The target is the phosphocarrier protein HPr from Planctomycetaceae: MLRRQVTVNMVEGLHVRPISMIVEVVNDNGCFVQIRYGNKQVEANSQLNLMLLAAPQGSELELLAEGEGAEQVLDHLENLFLTNFEVEGTTESEQVI

The starting binder is an antibody Fv: VH: DVQLQESGPGLVKPSQSLSLTCTVTGYSLTSDLEVNWIRQFPGNKLEWMGYILLEGWTTYNPSLKSRISITRDTSKNQFFLQLNSVTTEDTATYYCAIKDGSRYYWGQGTLVTVSA VL: DIVLTQSPTIMSVSPGEKVTLTCSASSSVRTTYFYWYQQKPGSSPKVWIYSTSNLASGVPARFSGSGSGTSYSLTISSMEAEDAASYFCLQDNMVPFTFGGGTKLELK

The site spans several HPr strands and a loop. VL lies along Met1 to Gln5 and reaches Glu62 and Glu78, while VH covers Arg36, Gln41 and the loop residues Gly38 and Asn39. Both chains approach Arg3.

Binder residues are labelled VH or VL and numbered sequentially along each chain; unlabelled residues belong to HPr. Each round alters the template, the best design so far. All structures and effects on binding are computed predictions, not measurements.

## Round 1: VH 99

Proline goes in place of VH Lys99, whose positive charge lies near Arg3. The predicted outcome is essentially no change in binding, and the template stays.

Proline makes no lasting contact. The like-charge pairing disappears and hydrogen bonds form to Asn39 and Gln41, but VH Glu34 loses its salt bridge to Arg3, so gains and losses may cancel.

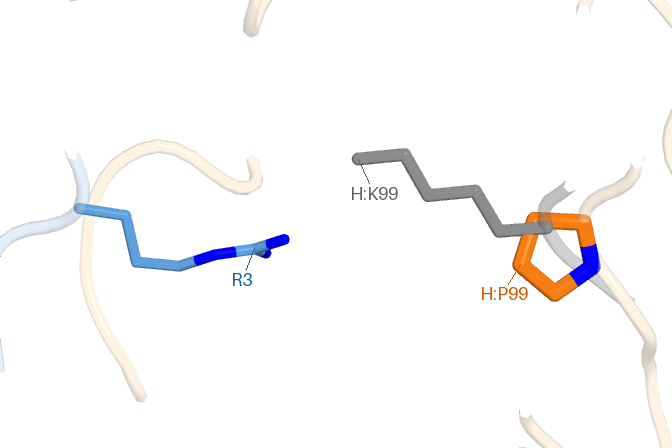
Proline in place of VH Lys99 near Arg3, with the old side chain gray, the new one orange and the target blue. Only one of the repeated predictions is pictured each time, with dashes for its possible hydrogen bonds; the text goes by what most predictions agree on, which may be fewer bonds.

## Round 2: VH 29

Phenylalanine goes in place of VH Leu29, which has no stable contact with HPr. This variant is predicted to bind about as well as the template and is not kept.

The ring makes no stable contact either, which probably explains the indifference.

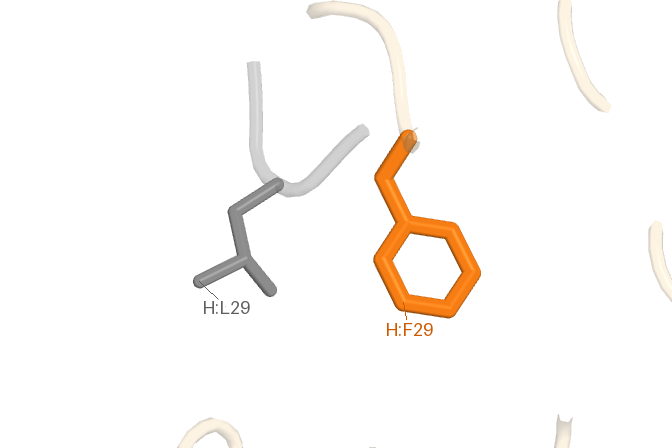
Phenylalanine in place of VH Leu29, with no target residue close enough to draw.

## Round 3: VL 33

Valine goes in place of VL Tyr33, which rests against Arg3 and Arg4 and hydrogen-bonds to Glu62 and the backbone of Arg4 and Gln5. Versus the template, the variant is predicted to bind far worse.

The complex can no longer be modelled reliably. Valine presumably offers neither the ring's broad surface nor the hydroxyl's bonding.

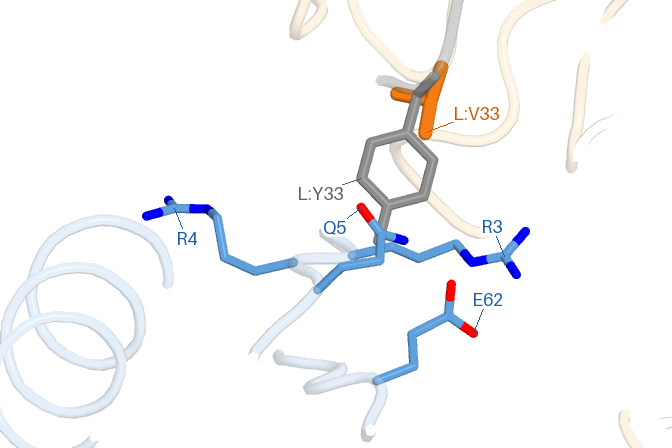
Valine in place of VL Tyr33, with Arg3, Arg4, Gln5 and Glu62.

## Round 4: VH 54, VL 92 and VL 97

Consider glycine in place of VH Leu54, glutamine in place of VL Asp92 and isoleucine in place of VL Phe97. The leucine touches Asn39, the aspartate forms a salt bridge and a backbone hydrogen bond with Arg3, and the phenylalanine lies against Arg3. Together the changes hurt predicted binding.

All three new residues only graze their partners, and VH Glu34 also loses its bridge to Arg3. A looser hold on that arginine is a plausible cause, though no single change can be blamed.

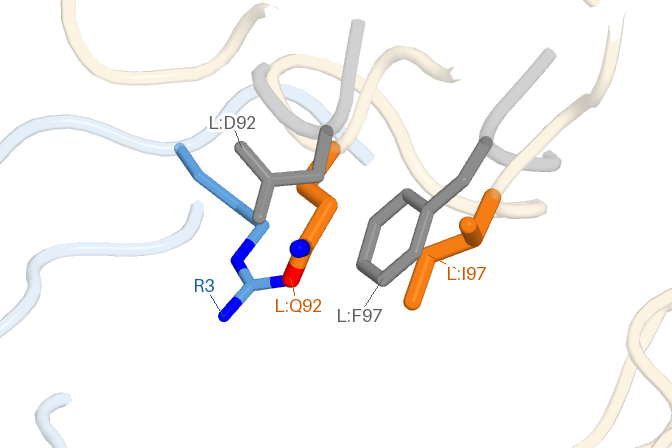
Glutamine in place of VL Asp92 and isoleucine in place of VL Phe97, with Arg3.

## Round 5: VH 29, VH 33 and VL 92

Isoleucine goes in place of VH Leu29, phenylalanine in place of VH Leu33 and proline in place of VL Asp92. The first leucine lacks stable contacts, the second brushes Arg36 and Asn39, and the aspartate pairs with Arg3. The variant is expected to bind less avidly than the template.

VH Ile29 grazes Asn39, and VH Phe33 gains a backbone hydrogen bond to it. VL Pro92 retains the backbone bond to Arg3, but both salt bridges to that arginine vanish, which may outweigh the gains.

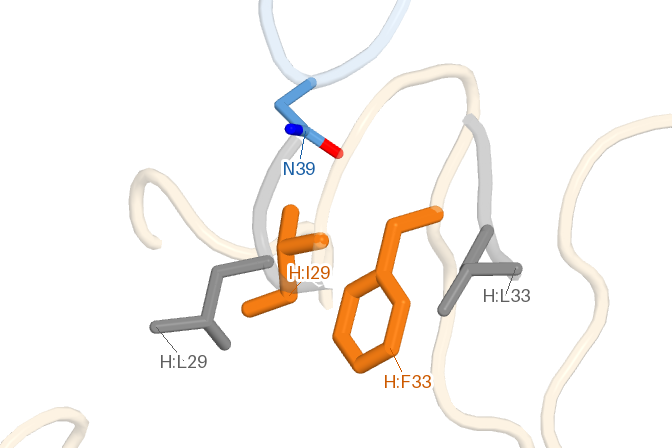
Phenylalanine in place of VH Leu33 and isoleucine in place of VH Leu29, with Asn39.

## Round 6: VL 33

Isoleucine goes in place of VL Tyr33, the partner of Arg3, Arg4, Gln5 and Glu62. The predicted outcome is a steep decline in binding.

As with valine, no dependable binding arrangement emerges. Hydrophobicity alone apparently cannot replace a flat ring with a polar tip.

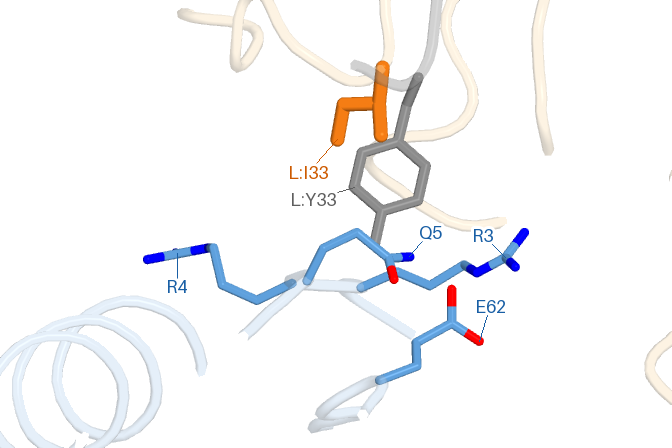
Isoleucine in place of VL Tyr33, with Arg3, Arg4, Gln5 and Glu62.

## Round 7: VH 31, VH 33 and VH 57

Aspartate goes in place of VH Ser31, valine in place of VH Leu33 and phenylalanine in place of VH Trp57. The serine's backbone bonds to Asn39, the leucine brushes Arg36 and Asn39, and the tryptophan covers Gln34 and Gln41. This variant is a stronger predicted binder and becomes the template.

VH Asp31 only skims Asn39, but the backbones of VH Thr30 and VH Val33 now bond to it. VH Phe57 keeps both glutamine contacts. The VH loop may fit better around Asn39, although the three contributions cannot be separated.

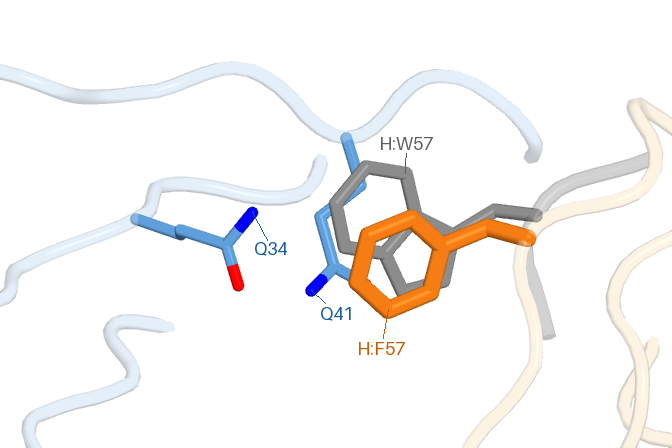
Phenylalanine in place of VH Trp57, with Gln34 and Gln41.

## Round 8: VH 32, VH 51 and VL 92

Glutamate goes in place of VH Asp32, phenylalanine in place of VH Tyr51 and glycine in place of VL Asp92. In this template, VH Asp32 forms a salt bridge with Arg36 and contacts Gly38 and Asn39. The tyrosine lightly touches Arg3, Arg36, Gln41 and Leu64, and VL Asp92 pairs with Arg3. Versus the template, predicted binding is far worse.

VH Glu32 and VH Phe51 make only glancing contacts, VL Gly92 keeps just its backbone bond, and several Asn39 contacts disappear. Losing salt bridges to two arginines at once may explain the large drop.

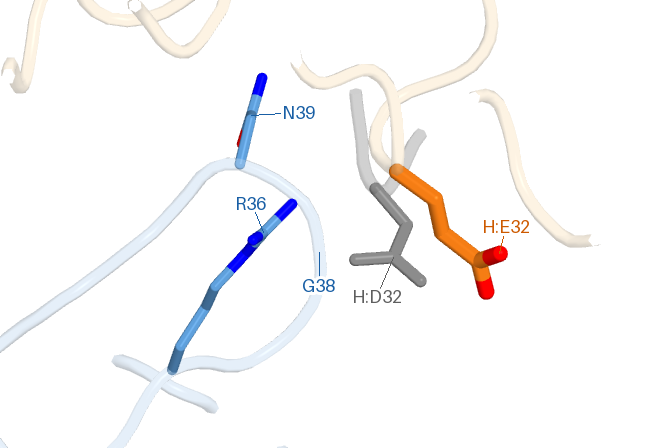
Glutamate in place of VH Asp32, with Arg36, Gly38 and Asn39.

## Round 9: VH 55

Consider serine in place of VH Glu55, which leans on Asn39. It helps predicted binding and is carried forward.

Serine keeps that contact and adds a hydrogen bond to the Asn39 backbone. VH Asp31 also bonds to Asn39, while VH Thr30 and VH Val33 release it, and VH Asp32 trades its Arg36 salt bridge for a backbone bond. A short hydroxyl side chain probably suits this loop because it can donate a hydrogen bond, which charged glutamate cannot.

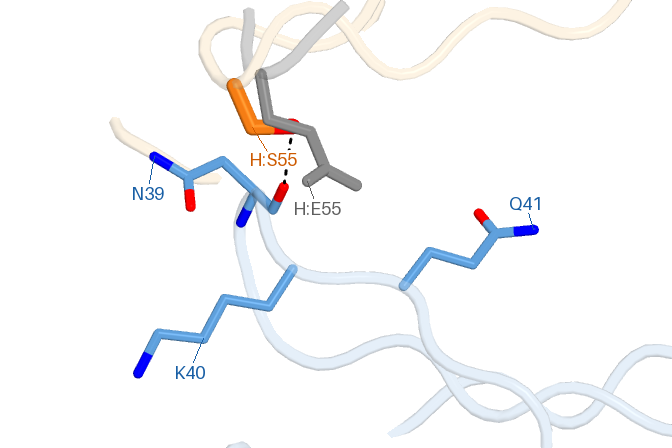
Serine in place of VH Glu55, with Asn39, Lys40 and Gln41.

## Round 10: VH 31

Lysine goes in place of VH Asp31, which now nestles against Asn39 and bonds to it through both backbone and side chain. The variant is expected to bind less avidly than the template.

Only the backbone bond survives, suggesting that the short carboxylate provides a fit that long, flexible lysine cannot.

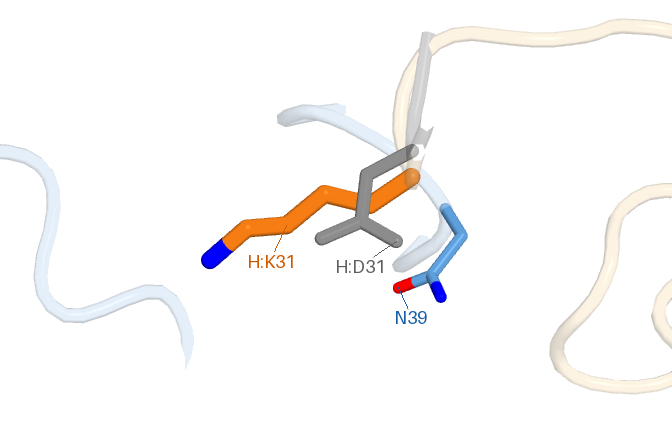
Lysine in place of VH Asp31, with Asn39.

## Round 11: VH 102

Lysine goes in place of VH Ser102, which has no persistent contact with HPr. The predicted outcome is no appreciable change, and serine stays.

Lysine finds no partner either, so its charge probably lies outside the interface.

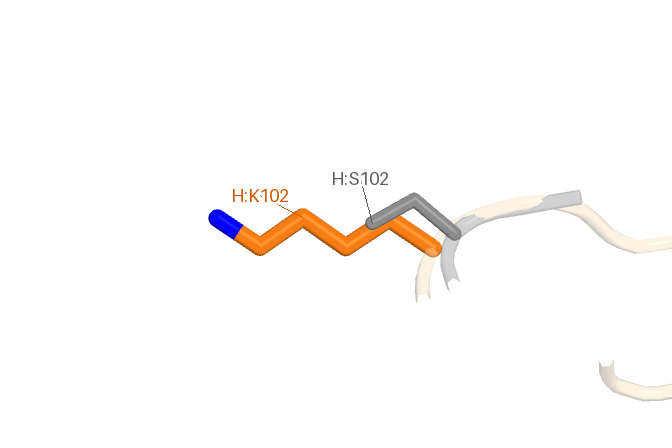
Lysine in place of VH Ser102, with no target residue close enough to draw.

## Round 12: VL 33

Glutamine goes in place of VL Tyr33, which links the Arg3 to Gln5 stretch with Glu62. This variant is a weaker predicted binder than the template.

Glutamine hydrogen-bonds to the Arg3 backbone but reproduces none of the ring's packing. That polar contact may be why the loss is milder than with valine or isoleucine, though the template also differs.

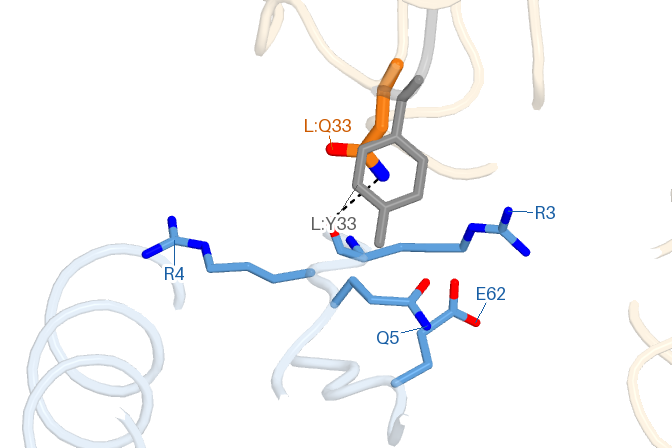
Glutamine in place of VL Tyr33, with Arg3, Arg4, Gln5 and Glu62.

## Round 13: VH 99

Asparagine goes in place of VH Lys99, still close to the like charge of Arg3. Versus the template, the variant is predicted to bind worse.

Asparagine makes no lasting contact, and VH Glu34 stops packing against Arg36, which may be the cost. Neither proline nor asparagine brings a gain by removing the apparent repulsion.

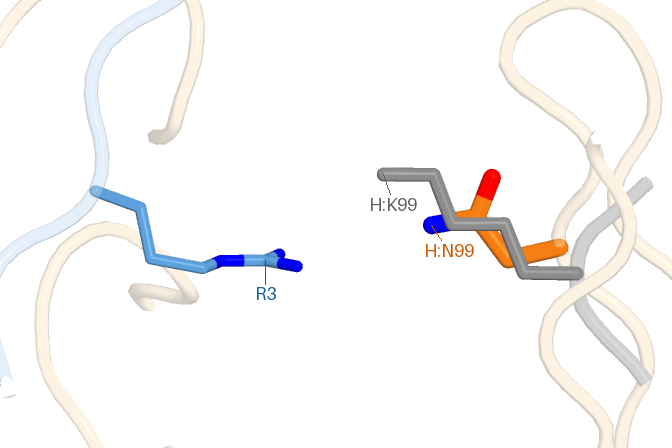
Asparagine in place of VH Lys99, with Arg3.

## Round 14: VH 31

Consider tyrosine in place of VH Asp31, the hydrogen-bonding partner of Asn39. It hurts predicted binding.

Tyrosine preserves the packing and backbone bond but, like lysine, loses the side-chain hydrogen bond. That shared loss is the likeliest explanation.

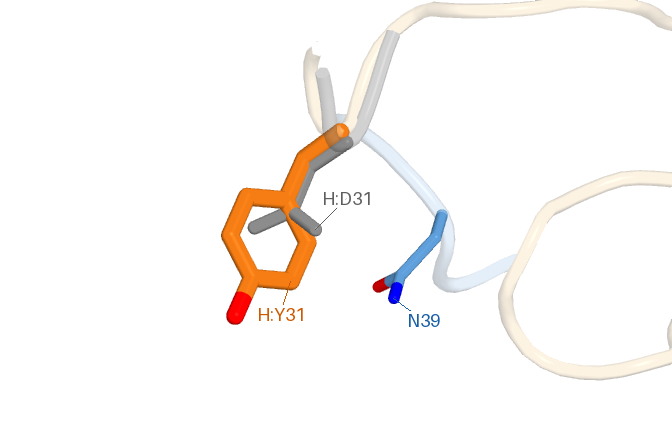
Tyrosine in place of VH Asp31, with Asn39.

## Round 15: VH 57

Isoleucine goes in place of VH Phe57, which by now rests only on Gln41. The variant is expected to bind more avidly than the template and replaces it.

Isoleucine also rests on Gln41, so the contacts do not explain the gain. A smaller side chain may simply fit more comfortably.

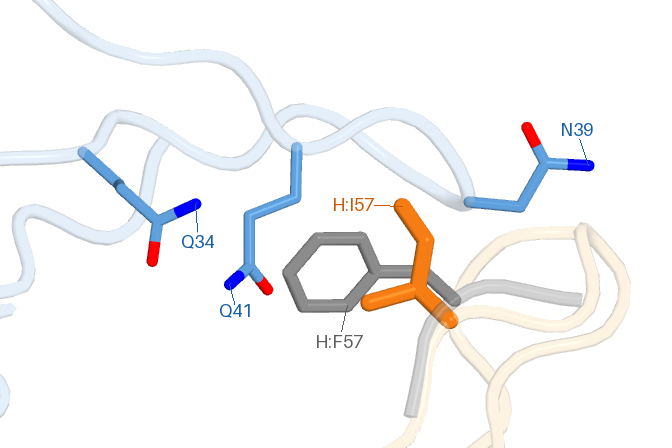
Isoleucine in place of VH Phe57, with Gln34, Asn39 and Gln41.

## Round 16: VL 33

Phenylalanine goes in place of VL Tyr33, which lies against Arg3 and Arg4 and bonds to Glu62 and the backbone of Arg4 and Gln5. The predicted outcome is a decline in binding, and tyrosine stays.

The new ring covers Arg3, Arg4 and Gln5, but the hydrogen bonds are gone. Since only the hydroxyl is removed, its bonds appear to matter in their own right.

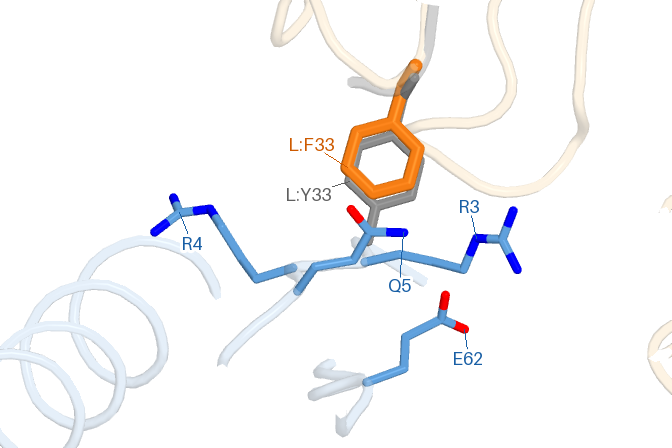
Phenylalanine in place of VL Tyr33, with Arg3, Arg4, Gln5 and Glu62.

## What HPr asks of a binder

The best design is the template from round 15: VH: DVQLQESGPGLVKPSQSLSLTCTVTGYSLTDDVEVNWIRQFPGNKLEWMGYILLSGITTYNPSLKSRISITRDTSKNQFFLQLNSVTTEDTATYYCAIKDGSRYYWGQGTLVTVSA VL: DIVLTQSPTIMSVSPGEKVTLTCSASSSVRTTYFYWYQQKPGSSPKVWIYSTSNLASGVPARFSGSGSGTSYSLTISSMEAEDAASYFCLQDNMVPFTFGGGTKLELK

It carries VH Asp31, VH Val33, VH Ser55 and VH Ile57, with VL unchanged. Its interface is modelled with confidence, and it is predicted to bind far better than the start.

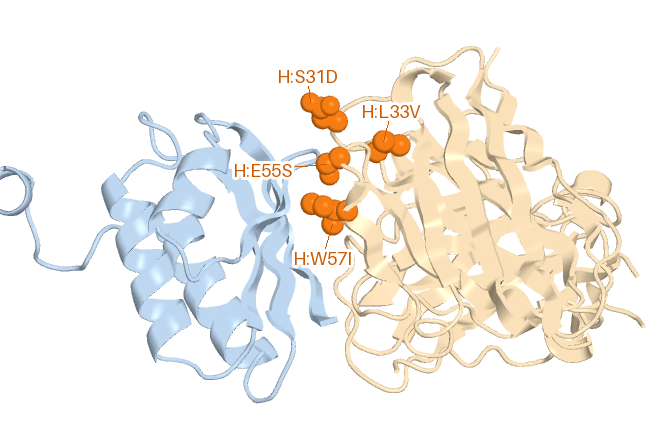
The final complex, with HPr pale blue, the binder pale orange and the changed side chains as orange spheres.

Along the first HPr strand, the predictions favor tyrosine at VL 33, for both ring and hydroxyl. They also favor surrounding Arg3 with acidic VL Asp92 and aromatic VL Phe97, and keeping VH Asp32 near Arg36, though that evidence comes from combined changes. VH Glu34, never varied, bridges both arginines.

Around Asn39 they favor short hydrogen-bonding side chains, aspartate at VH 31 and serine at VH 55. Against Gln41 they prefer isoleucine to an aromatic ring at VH 57. They argue against replacing VL Tyr33, especially with a branched aliphatic residue, against lysine or tyrosine at VH 31, and against removing VH Lys99 merely because it lies near a like charge.